# Fitting a nanobody to a DUF4878 protein

How can a binder accommodate a cluster of positive charges while also covering the nonpolar surface beside it? That is the problem posed by this mostly helical site on a DUF4878 domain-containing protein from Bacteroidota.

Target sequence: MKLLTILMSFLVLGFYSCSSPAKSYLPAENGLDAGREFIDACLKGDFAKASFYMIAEEKNKALLLRVEANYREKDKEGRQELRLASINIKEVAEPNDSTVIIFHSTSLDTTTQQTFILKKGNLWQVDFKQTNQ

Starting nanobody: QVQLVESGGGLVQAGGSLRLSCAASGSLSGIIDMGWYRQAPGKQRELVAAIEIDGKTDYADSVKGRFTISRDNAKNTVYLQMNSLKPGDTAVYYCNLELEDDGAFYDYWGQGTQVTVSS

A model of the two together, with the target as the first chain:
């Protein structure tokens, strides 16, 4: 009787605890998709989306927070330029079955950059700490 | 979602004045700034003036001293007072609002209002 009452209370709390709209993202189907989504999200200022496509460890989170801080410090013109930037994929390397490396540039910076993507279980996610930018 | 409604555009003689208004409605938590862009035929859209949530303003060099941006926080409305208008100010003027929500930055645009300055 008391155990059933506790279960009913948890179910009620579960229904009322989800009051904020939550963004949902589709898991990447492959490494290239994960890398493209991550790079685009950073250009668009969508750091929640970028975080979804990134391996959630402290060094990666700290690096993403720096990108977000730099985005916030730009003036209105600078943020608009980033949002309109295009991605140029130069090469995609697959050194093994669980690693993808994207060599790319943007319309704002023609220097070749690398984005490292790792497969862990069924998920392809960016390992930002390996990226040379 | 955010909606921006612009008003106050029209035809005016050179040297005249207009006041543009942009009322924002919807989910307005996290506003970073509001501002005005303009686009003349055959030209790229350019920033005219911006006002940050903390009151800091920024102006294009071509309008400094003639245009004043201001904000009414209670109404979530931004204004552009345009004085000493020149034919070169003729453009469609667009309101823009930027906000941050849950680690994402968004920008919203009004439909635009025509300003025409005759010589």
């Amino acid at each position: 009787m008391k155990l059933l009452t506790i279960l009913m209370s948890f179910l009620v709390l579960g229904f009322y605890s989800c009051s904020s709209p939550a963004k949902s993202y589709l898991p990447a189907e492959n490494g290239l998709d994960a890398g493209r989504e991550f790079i685009d999200a950073c250009l668009k200022g969508d750091f929640a989306k970028a975080s979804f496509y990134m391996i959630a460890e402290e060094k990666n989170k700290a690096l993403l927070l720096r990108v977000e801080a730099n985005y916030r410090e730009k003036d209105k013109e600078g943020r608009q330029e980033l949002r309109l930037a295009s991605i140029n994929i130069k090469e995609v390397a697959e050194p093994n079955d669980s690693t993808v490396i994207i060599f790319h540039s943007t319309s704002l910076d023609t220097t070749t950059q690398q984005t490292f993507i790792l497969k862990k279980g069924n998920l392809w996610q960016v390992d930002f700490k390996q990226t040379n930018q | 979602q955010v909606q921006l409604v612009e008003s106050g555009g029209g035809l005016v003689q050179a040297g005249g004045s207009l006041r543009l208004s942009c009322a924002a409605s919807g989910s307005l938590s996290g506003i970073i700034d509001m501002g005005w862009y303009r686009q003349a035929p055959g030209k790229q859209r350019e920033l005219v003036a911006a006002i940050e949530i903390d009151g800091k303003t920024d102006y294009a060099d071509s309008v400094k001293g003639r245009f004043t941006i201001s904000r009414d926080n209670a109404k979530n409305t931004v204004y552009l007072q345009m004085n000493s208008l020149k034919p070169g100010d003729t453009a469609v003027y667009y309101c823009n609002l930027e906000l941050e929500d849950d680690g994402a930055f968004y920008d919203y645009w009004g439909q635009g209002t025509q300003v025409t300055v005759s010589s």

All structures and binding outcomes here are computed, not measured. Numbering runs sequentially along each chain, without an antibody scheme. Every swap is made in the binder, starting from the baseline, the best design so far.

## Variant 1

Problem: The swaps are N to I at position 96 and D to K at position 102. N96 hydrogen-bonds to and rests against target K76, while D102 grazes target A48. Is this predicted to be a better binder than the baseline?

Solution: No, a far poorer one, with no reliable bound arrangement. Isoleucine's side chain cannot hydrogen-bond, which may matter, but the charge reversal could contribute too.

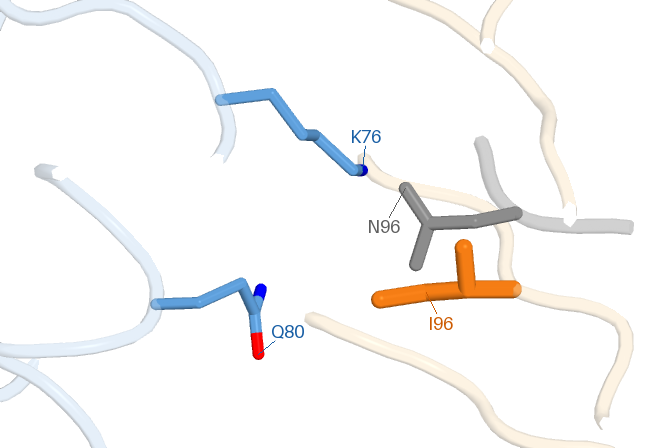
N to I at position 96 near target K76 and Q80, with the old side chain gray, the new one orange and target residues blue. Throughout, dashed lines are the polar contacts of just the one model drawn; the description keeps to bonds found in a majority of the models.

## Variant 2

Problem: Binder Y106 hydrogen-bonds to target K23. Is Y to P at position 106 expected to increase affinity?

Solution: No, a decrease is expected, and the binder's placement becomes uncertain. Proline removes the hydroxyl and restricts the backbone, which this particular version of the CDR3 loop may tolerate poorly.

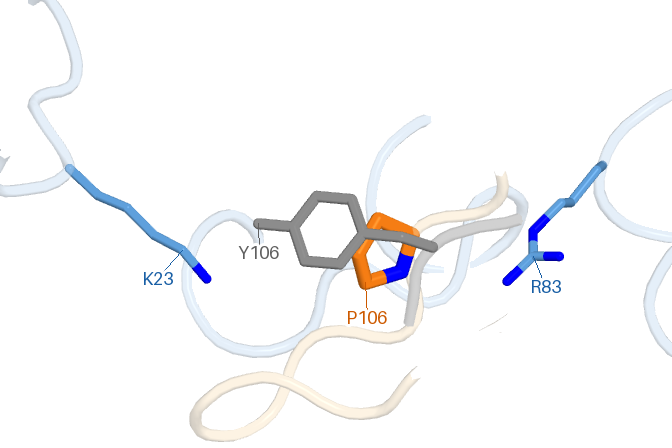
Y to P at position 106, with target K23 and R83.

## Variant 3

Problem: Consider I to W at position 32 and D to E at position 107. I32 brushes target R79, and D107 lies against target R83 in a salt bridge. Do they raise, lower or preserve predicted binding?

Solution: They lower it sharply, leaving no dependable model. Tryptophan may be too bulky, or glutamate's extra length may misplace the charge.

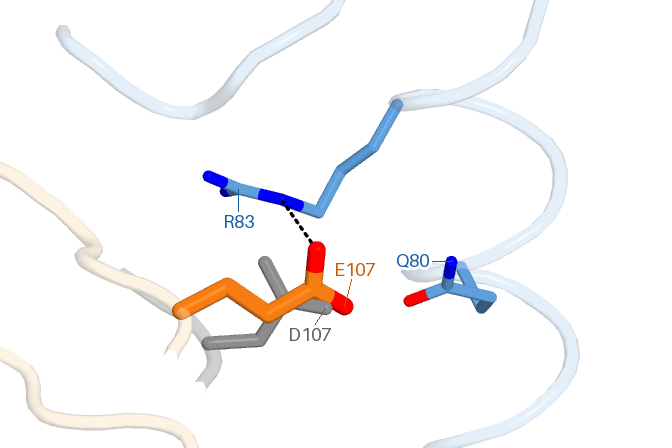
D to E at position 107, with target Q80 and R83.

## Variant 4

Problem: Binder G35 just reaches target K76. Does G to E at position 35 outperform the baseline in predicted binding?

Solution: No, it underperforms badly, and no convincing complex emerges. An acid near lysine looks attractive, but several binder side chains already surround K76, so glutamate probably lacks room.

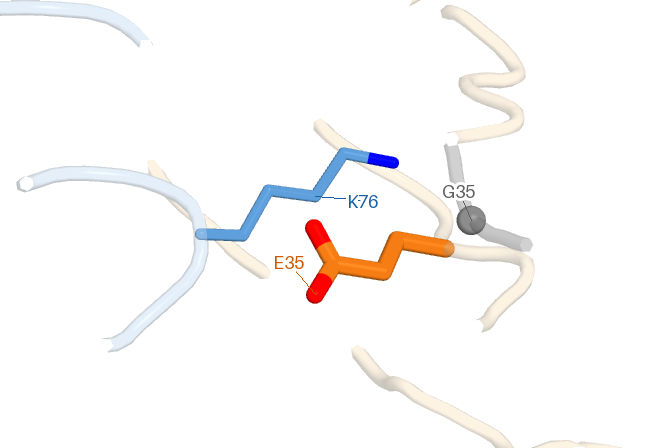
G to E at position 35, with target K76.

## Variant 5

Problem: Binder D101, in CDR3, makes no lasting target contact. Briefly: D to R at position 101 and predicted binding?

Solution: It improves, and this becomes the baseline. R101 has no steady partner either, although binder Y106 now leans on target K23. The effect may be indirect, through loop shape.

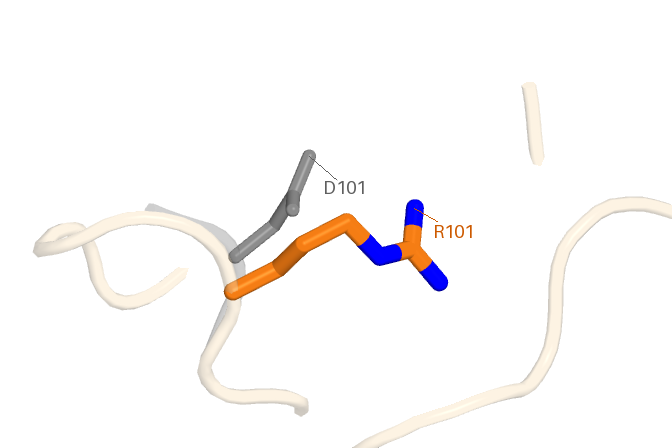
D to R at position 101, with no target residue close enough to draw.

## Variant 6

Problem: The swaps are G to E at position 103, A to M at position 104 and Y to Q at position 106. G103 makes backbone hydrogen bonds with target F47 and A48, A104 sits against target D46, and Y106 holds target K23. Is this predicted to be the better binder?

Solution: No, it is much poorer. M104 still meets D46 and binder F105 gains target R79, but the A48 bond, the K23 contacts and binder D107's packing against target R83 disappear. These losses plausibly add up.

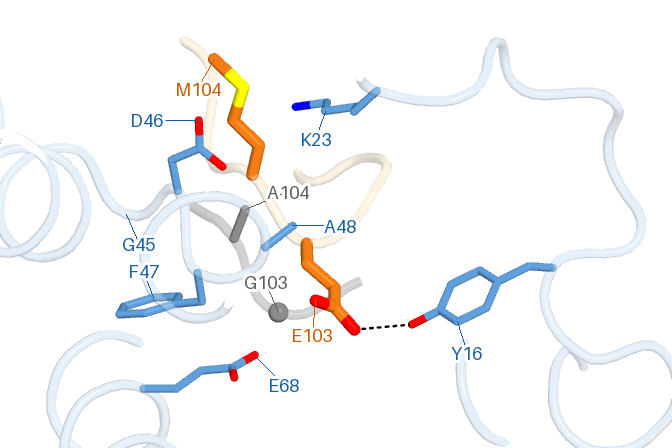
G to E at position 103 and A to M at position 104, with target residues including D46, F47 and A48.

## Variant 7

Problem: Binder I32 skims target R79, while binder E100 salt-bridges target R72 and sits near the like-charged target E68. Are I to T at position 32 and E to K at position 100 expected to increase affinity?

Solution: No, a large decrease is expected. The binder docks differently, and neither new residue keeps a target contact. Losing the R72 bridge may outweigh any relief from repulsion.

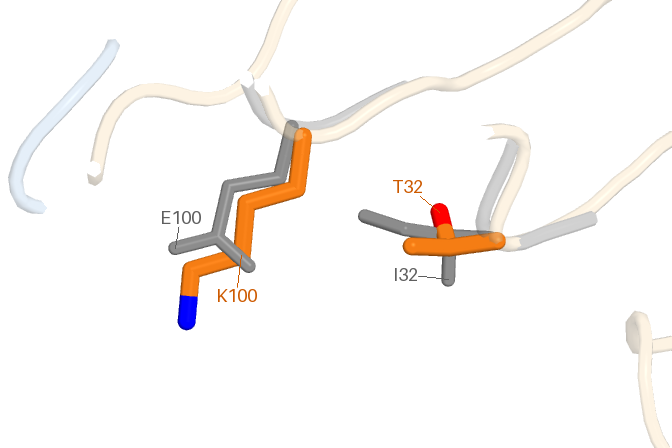
E to K at position 100 and I to T at position 32, with the old binder overlaid on the new pose and no target residue in range.

## Variant 8

Problem: Consider N to W at position 96 and F to E at position 105. N96 hydrogen-bonds to target K76. F105 nestles among target G45, F47, Y71 and R72, its backbone bonded to G45. Does predicted binding rise, fall or hold?

Solution: It falls steeply, with no trustworthy placement. Burying a charge in place of an aromatic ring is probably costly, and tryptophan may crowd K76.

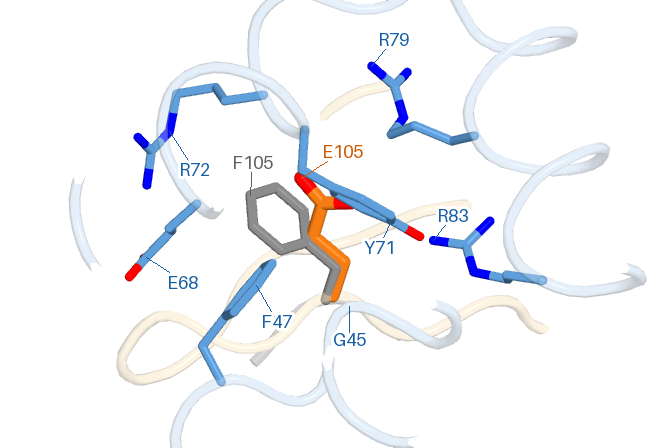
F to E at position 105, overlaid on the earlier pose, with target residues including F47, Y71 and R72.

## Variant 9

Problem: Binder F105 fills that same pocket, and binder Y106 engages target K23. Do F to G at position 105 and Y to F at position 106 outperform the baseline in modelled binding?

Solution: No, they fall far short, and the complex is uncertain. Glycine would empty the pocket and phenylalanine lacks tyrosine's hydroxyl, so either could contribute.

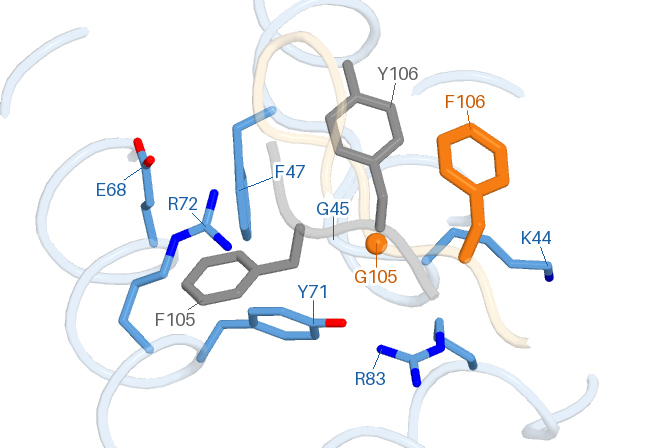
F to G at position 105 and Y to F at position 106, with target residues including G45, F47 and Y71.

## Variant 10

Problem: Binder S29, in CDR1, has no steady target partner, and binder G103 bonds to target F47 and A48 through its backbone. Briefly: what do S to E at position 29 and G to W at position 103 do to predicted binding?

Solution: They improve it, and both enter the baseline. W103 keeps the backbone bonds, hydrogen-bonds to target E68 and spreads across target F47, A48, S51, L64, L65 and E68. E29 finds no partner. The added packing may explain the gain, though neither swap is tested alone.

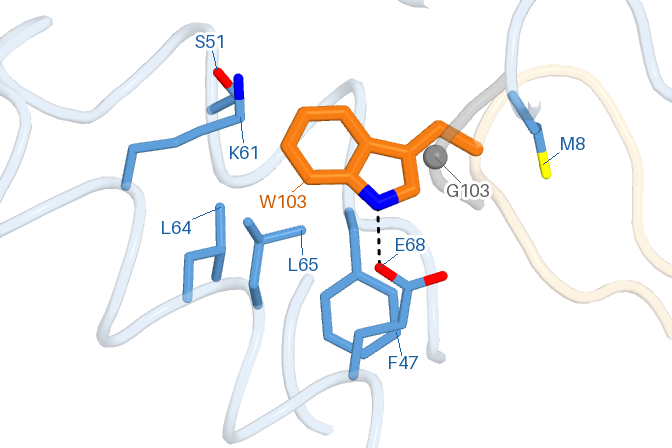
G to W at position 103, with target residues including F47, L64, L65 and E68.

## Variant 11

Problem: The swaps are L to Q at position 99, W to G at position 103 and Y to P at position 106. L99 has no lasting target contact, W103 covers the patch just described, and Y106 hydrogen-bonds to target K23. Is this predicted to be a better binder?

Solution: Yes, and all three swaps carry forward. G103 retains the backbone bonds, Q99 has no steady partner, and P106 grazes target R83. Binder F105 adds packing against target E68 and a backbone hydrogen bond to R83. Perhaps the loop settles better, offsetting the lost tryptophan contacts. The same proline hurt in variant 2, so context appears to matter.

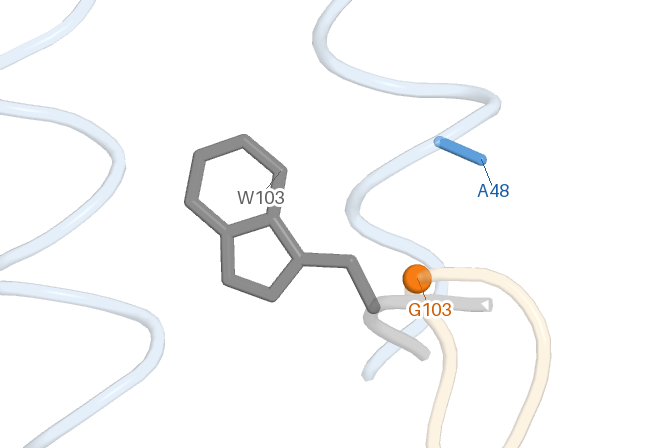
W to G at position 103 near target A48, with the old binder overlaid on the new pose.

## Variant 12

Problem: Binder D33 and E98 both salt-bridge target K76 and R79, and E98 also pairs with target R83. Are D to P at position 33 and E to P at position 98 expected to increase affinity?

Solution: No, a large drop is expected, without a credible docking. The prolines remove two acids facing the positive cluster and may also distort the backbone.

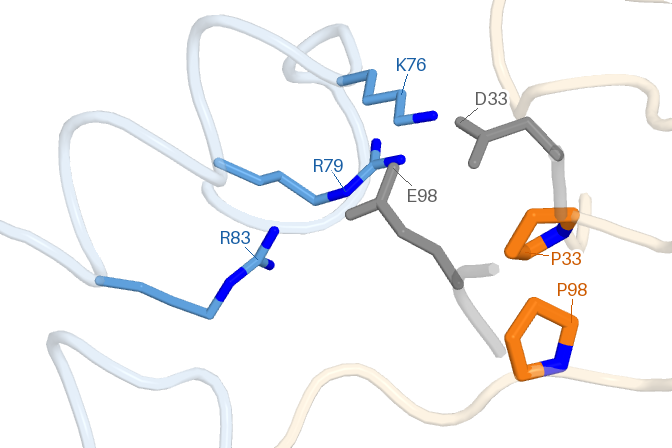
D to P at position 33 and E to P at position 98, with target K76, R79 and R83.

## Variant 13

Problem: Consider N to I at position 96, E to Y at position 98 and F to T at position 105. The old residues engage the target's K76, positive cluster and aromatic pocket, respectively. Do the swaps raise, lower or preserve predicted binding?

Solution: They lower it greatly, and placement is unreliable. A hydrogen bond, salt bridges and ring packing are probably lost together, so blame cannot be divided.

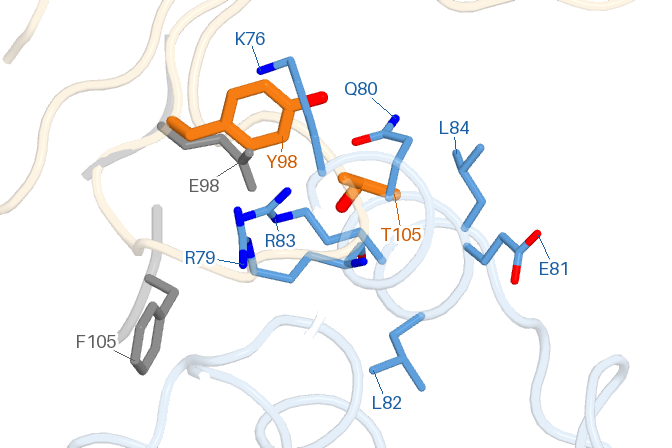
F to T at position 105 and E to Y at position 98, overlaid on the earlier pose, with target residues including K76, R79 and R83.

## Variant 14

Problem: Binder G35 lightly meets target K76, and binder G103 bonds to the backbone of target F47 and A48. Do G to T at position 35 and G to V at position 103 outperform the baseline in predicted binding?

Solution: No, they underperform severely, with no clear bound arrangement. Crowding at position 35 would fit variant 4. Position 103 has accepted tryptophan, so size alone is an unlikely problem there.

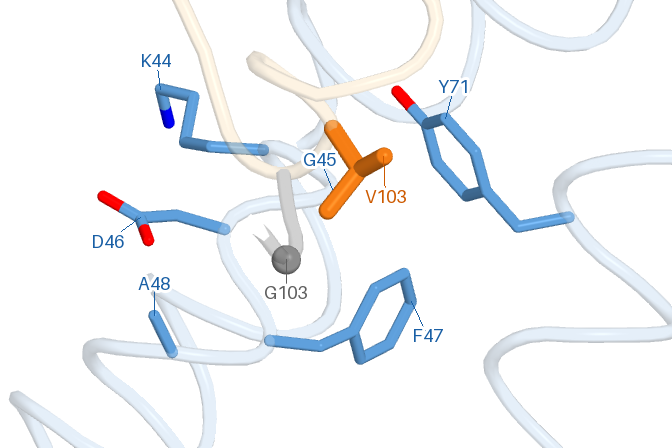
G to V at position 103, overlaid on the earlier pose, with target residues including D46, F47 and A48.

## Variant 15

Problem: The swaps are I to T at position 53, in CDR2, with Q to L at position 99 and R to E at position 101. None of the old residues steadily touches the target. Briefly: the effect on predicted binding?

Solution: It is heavily impaired. E101 brushes target K23, while T53 and L99 have no steady partners. These contacts do not explain the loss.

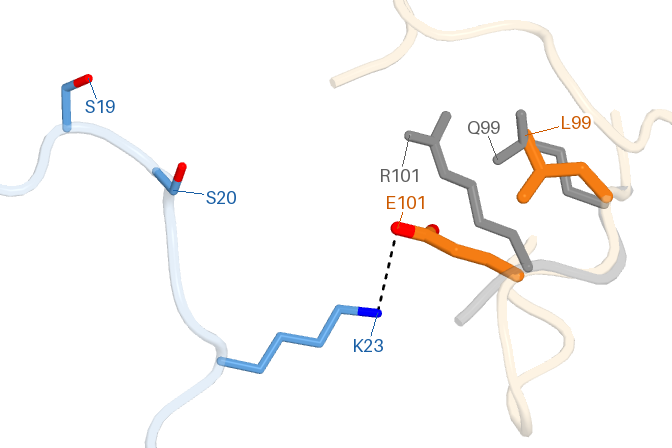
R to E at position 101 and Q to L at position 99, with target S19, S20 and K23.

## Variant 16

Problem: Binder F105 occupies the target's pocket, and binder D107 salt-bridges target R83. With F to K at position 105 and D to K at position 107, is the binder predicted to be better?

Solution: No, it is far poorer and cannot be placed with confidence. The lysines probably face repulsion from target arginines, besides sacrificing the ring and the bridge.

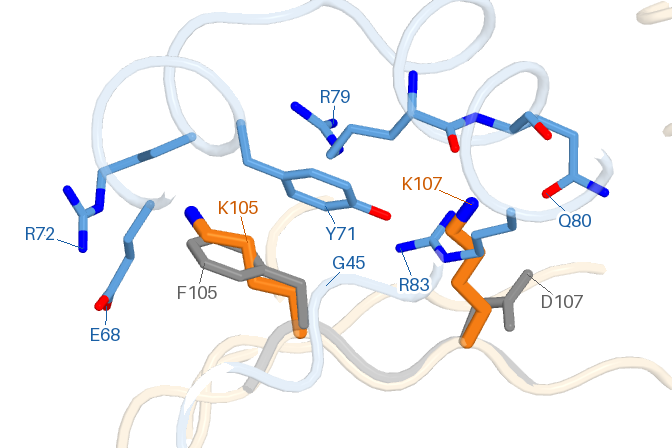
F to K at position 105 and D to K at position 107, overlaid on the earlier pose, with target residues including R72, R79 and R83.

## Variant 17

Problem: Binder E98 bridges target K76, R79 and R83, while binder G103 bonds to target F47 and A48. Are E to H at position 98 and G to A at position 103 expected to increase affinity?

Solution: No, a steep decrease is expected, with no settled complex. Mostly neutral histidine is probably a poor substitute for the acid, though alanine may contribute.

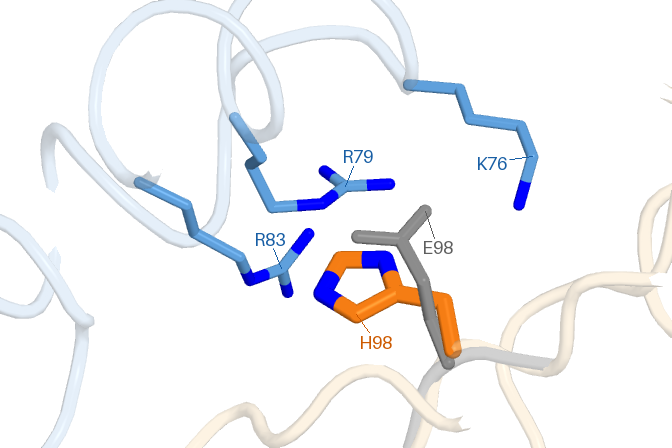
E to H at position 98, overlaid on the earlier pose, with target K76, R79 and R83.

## What this target wants

Variant 11 is the best design, predicted to bind far better than the start and with a confidently modelled interface. It carries S to E at position 29, L to Q at position 99, D to R at position 101 and Y to P at position 106.

Final sequence: QVQLVESGGGLVQAGGSLRLSCAASGSLEGIIDMGWYRQAPGKQRELVAAIEIDGKTDYADSVKGRFTISRDNAKNTVYLQMNSLKPGDTAVYYCNLEQERDGAFPDYWGQGTQVTVSS

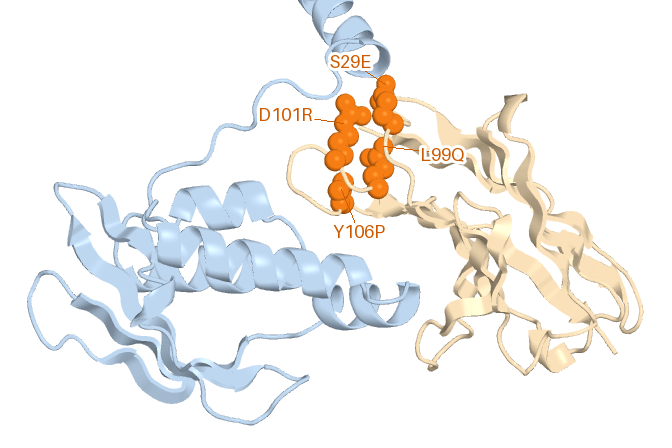
The final complex, with the target pale blue, the binder pale orange and side chains that differ from the start as orange spheres.

The predictions favor acids at binder positions 33, 98 and 107 facing target K76, R79 and R83, and at position 100 facing target R72. Around target K76, they favor binder N96 as a compact hydrogen-bonding partner, packing from Y37, L47 and A50, and glycine at position 35.

They also favor aromatic F105 in the pocket formed by target G45, F47, Y71 and R72, and backbone bonds from binder position 103 to target F47 and A48, which glycine and tryptophan both supply. Binder R101 helps without steady contact, while E29, Q99 and P106 are supported only in combination.

The predictions argue against enlarging position 35, removing or reversing the salt-bridging acids, and trading F105 for a small or charged residue, although most of these warnings come from swaps made together.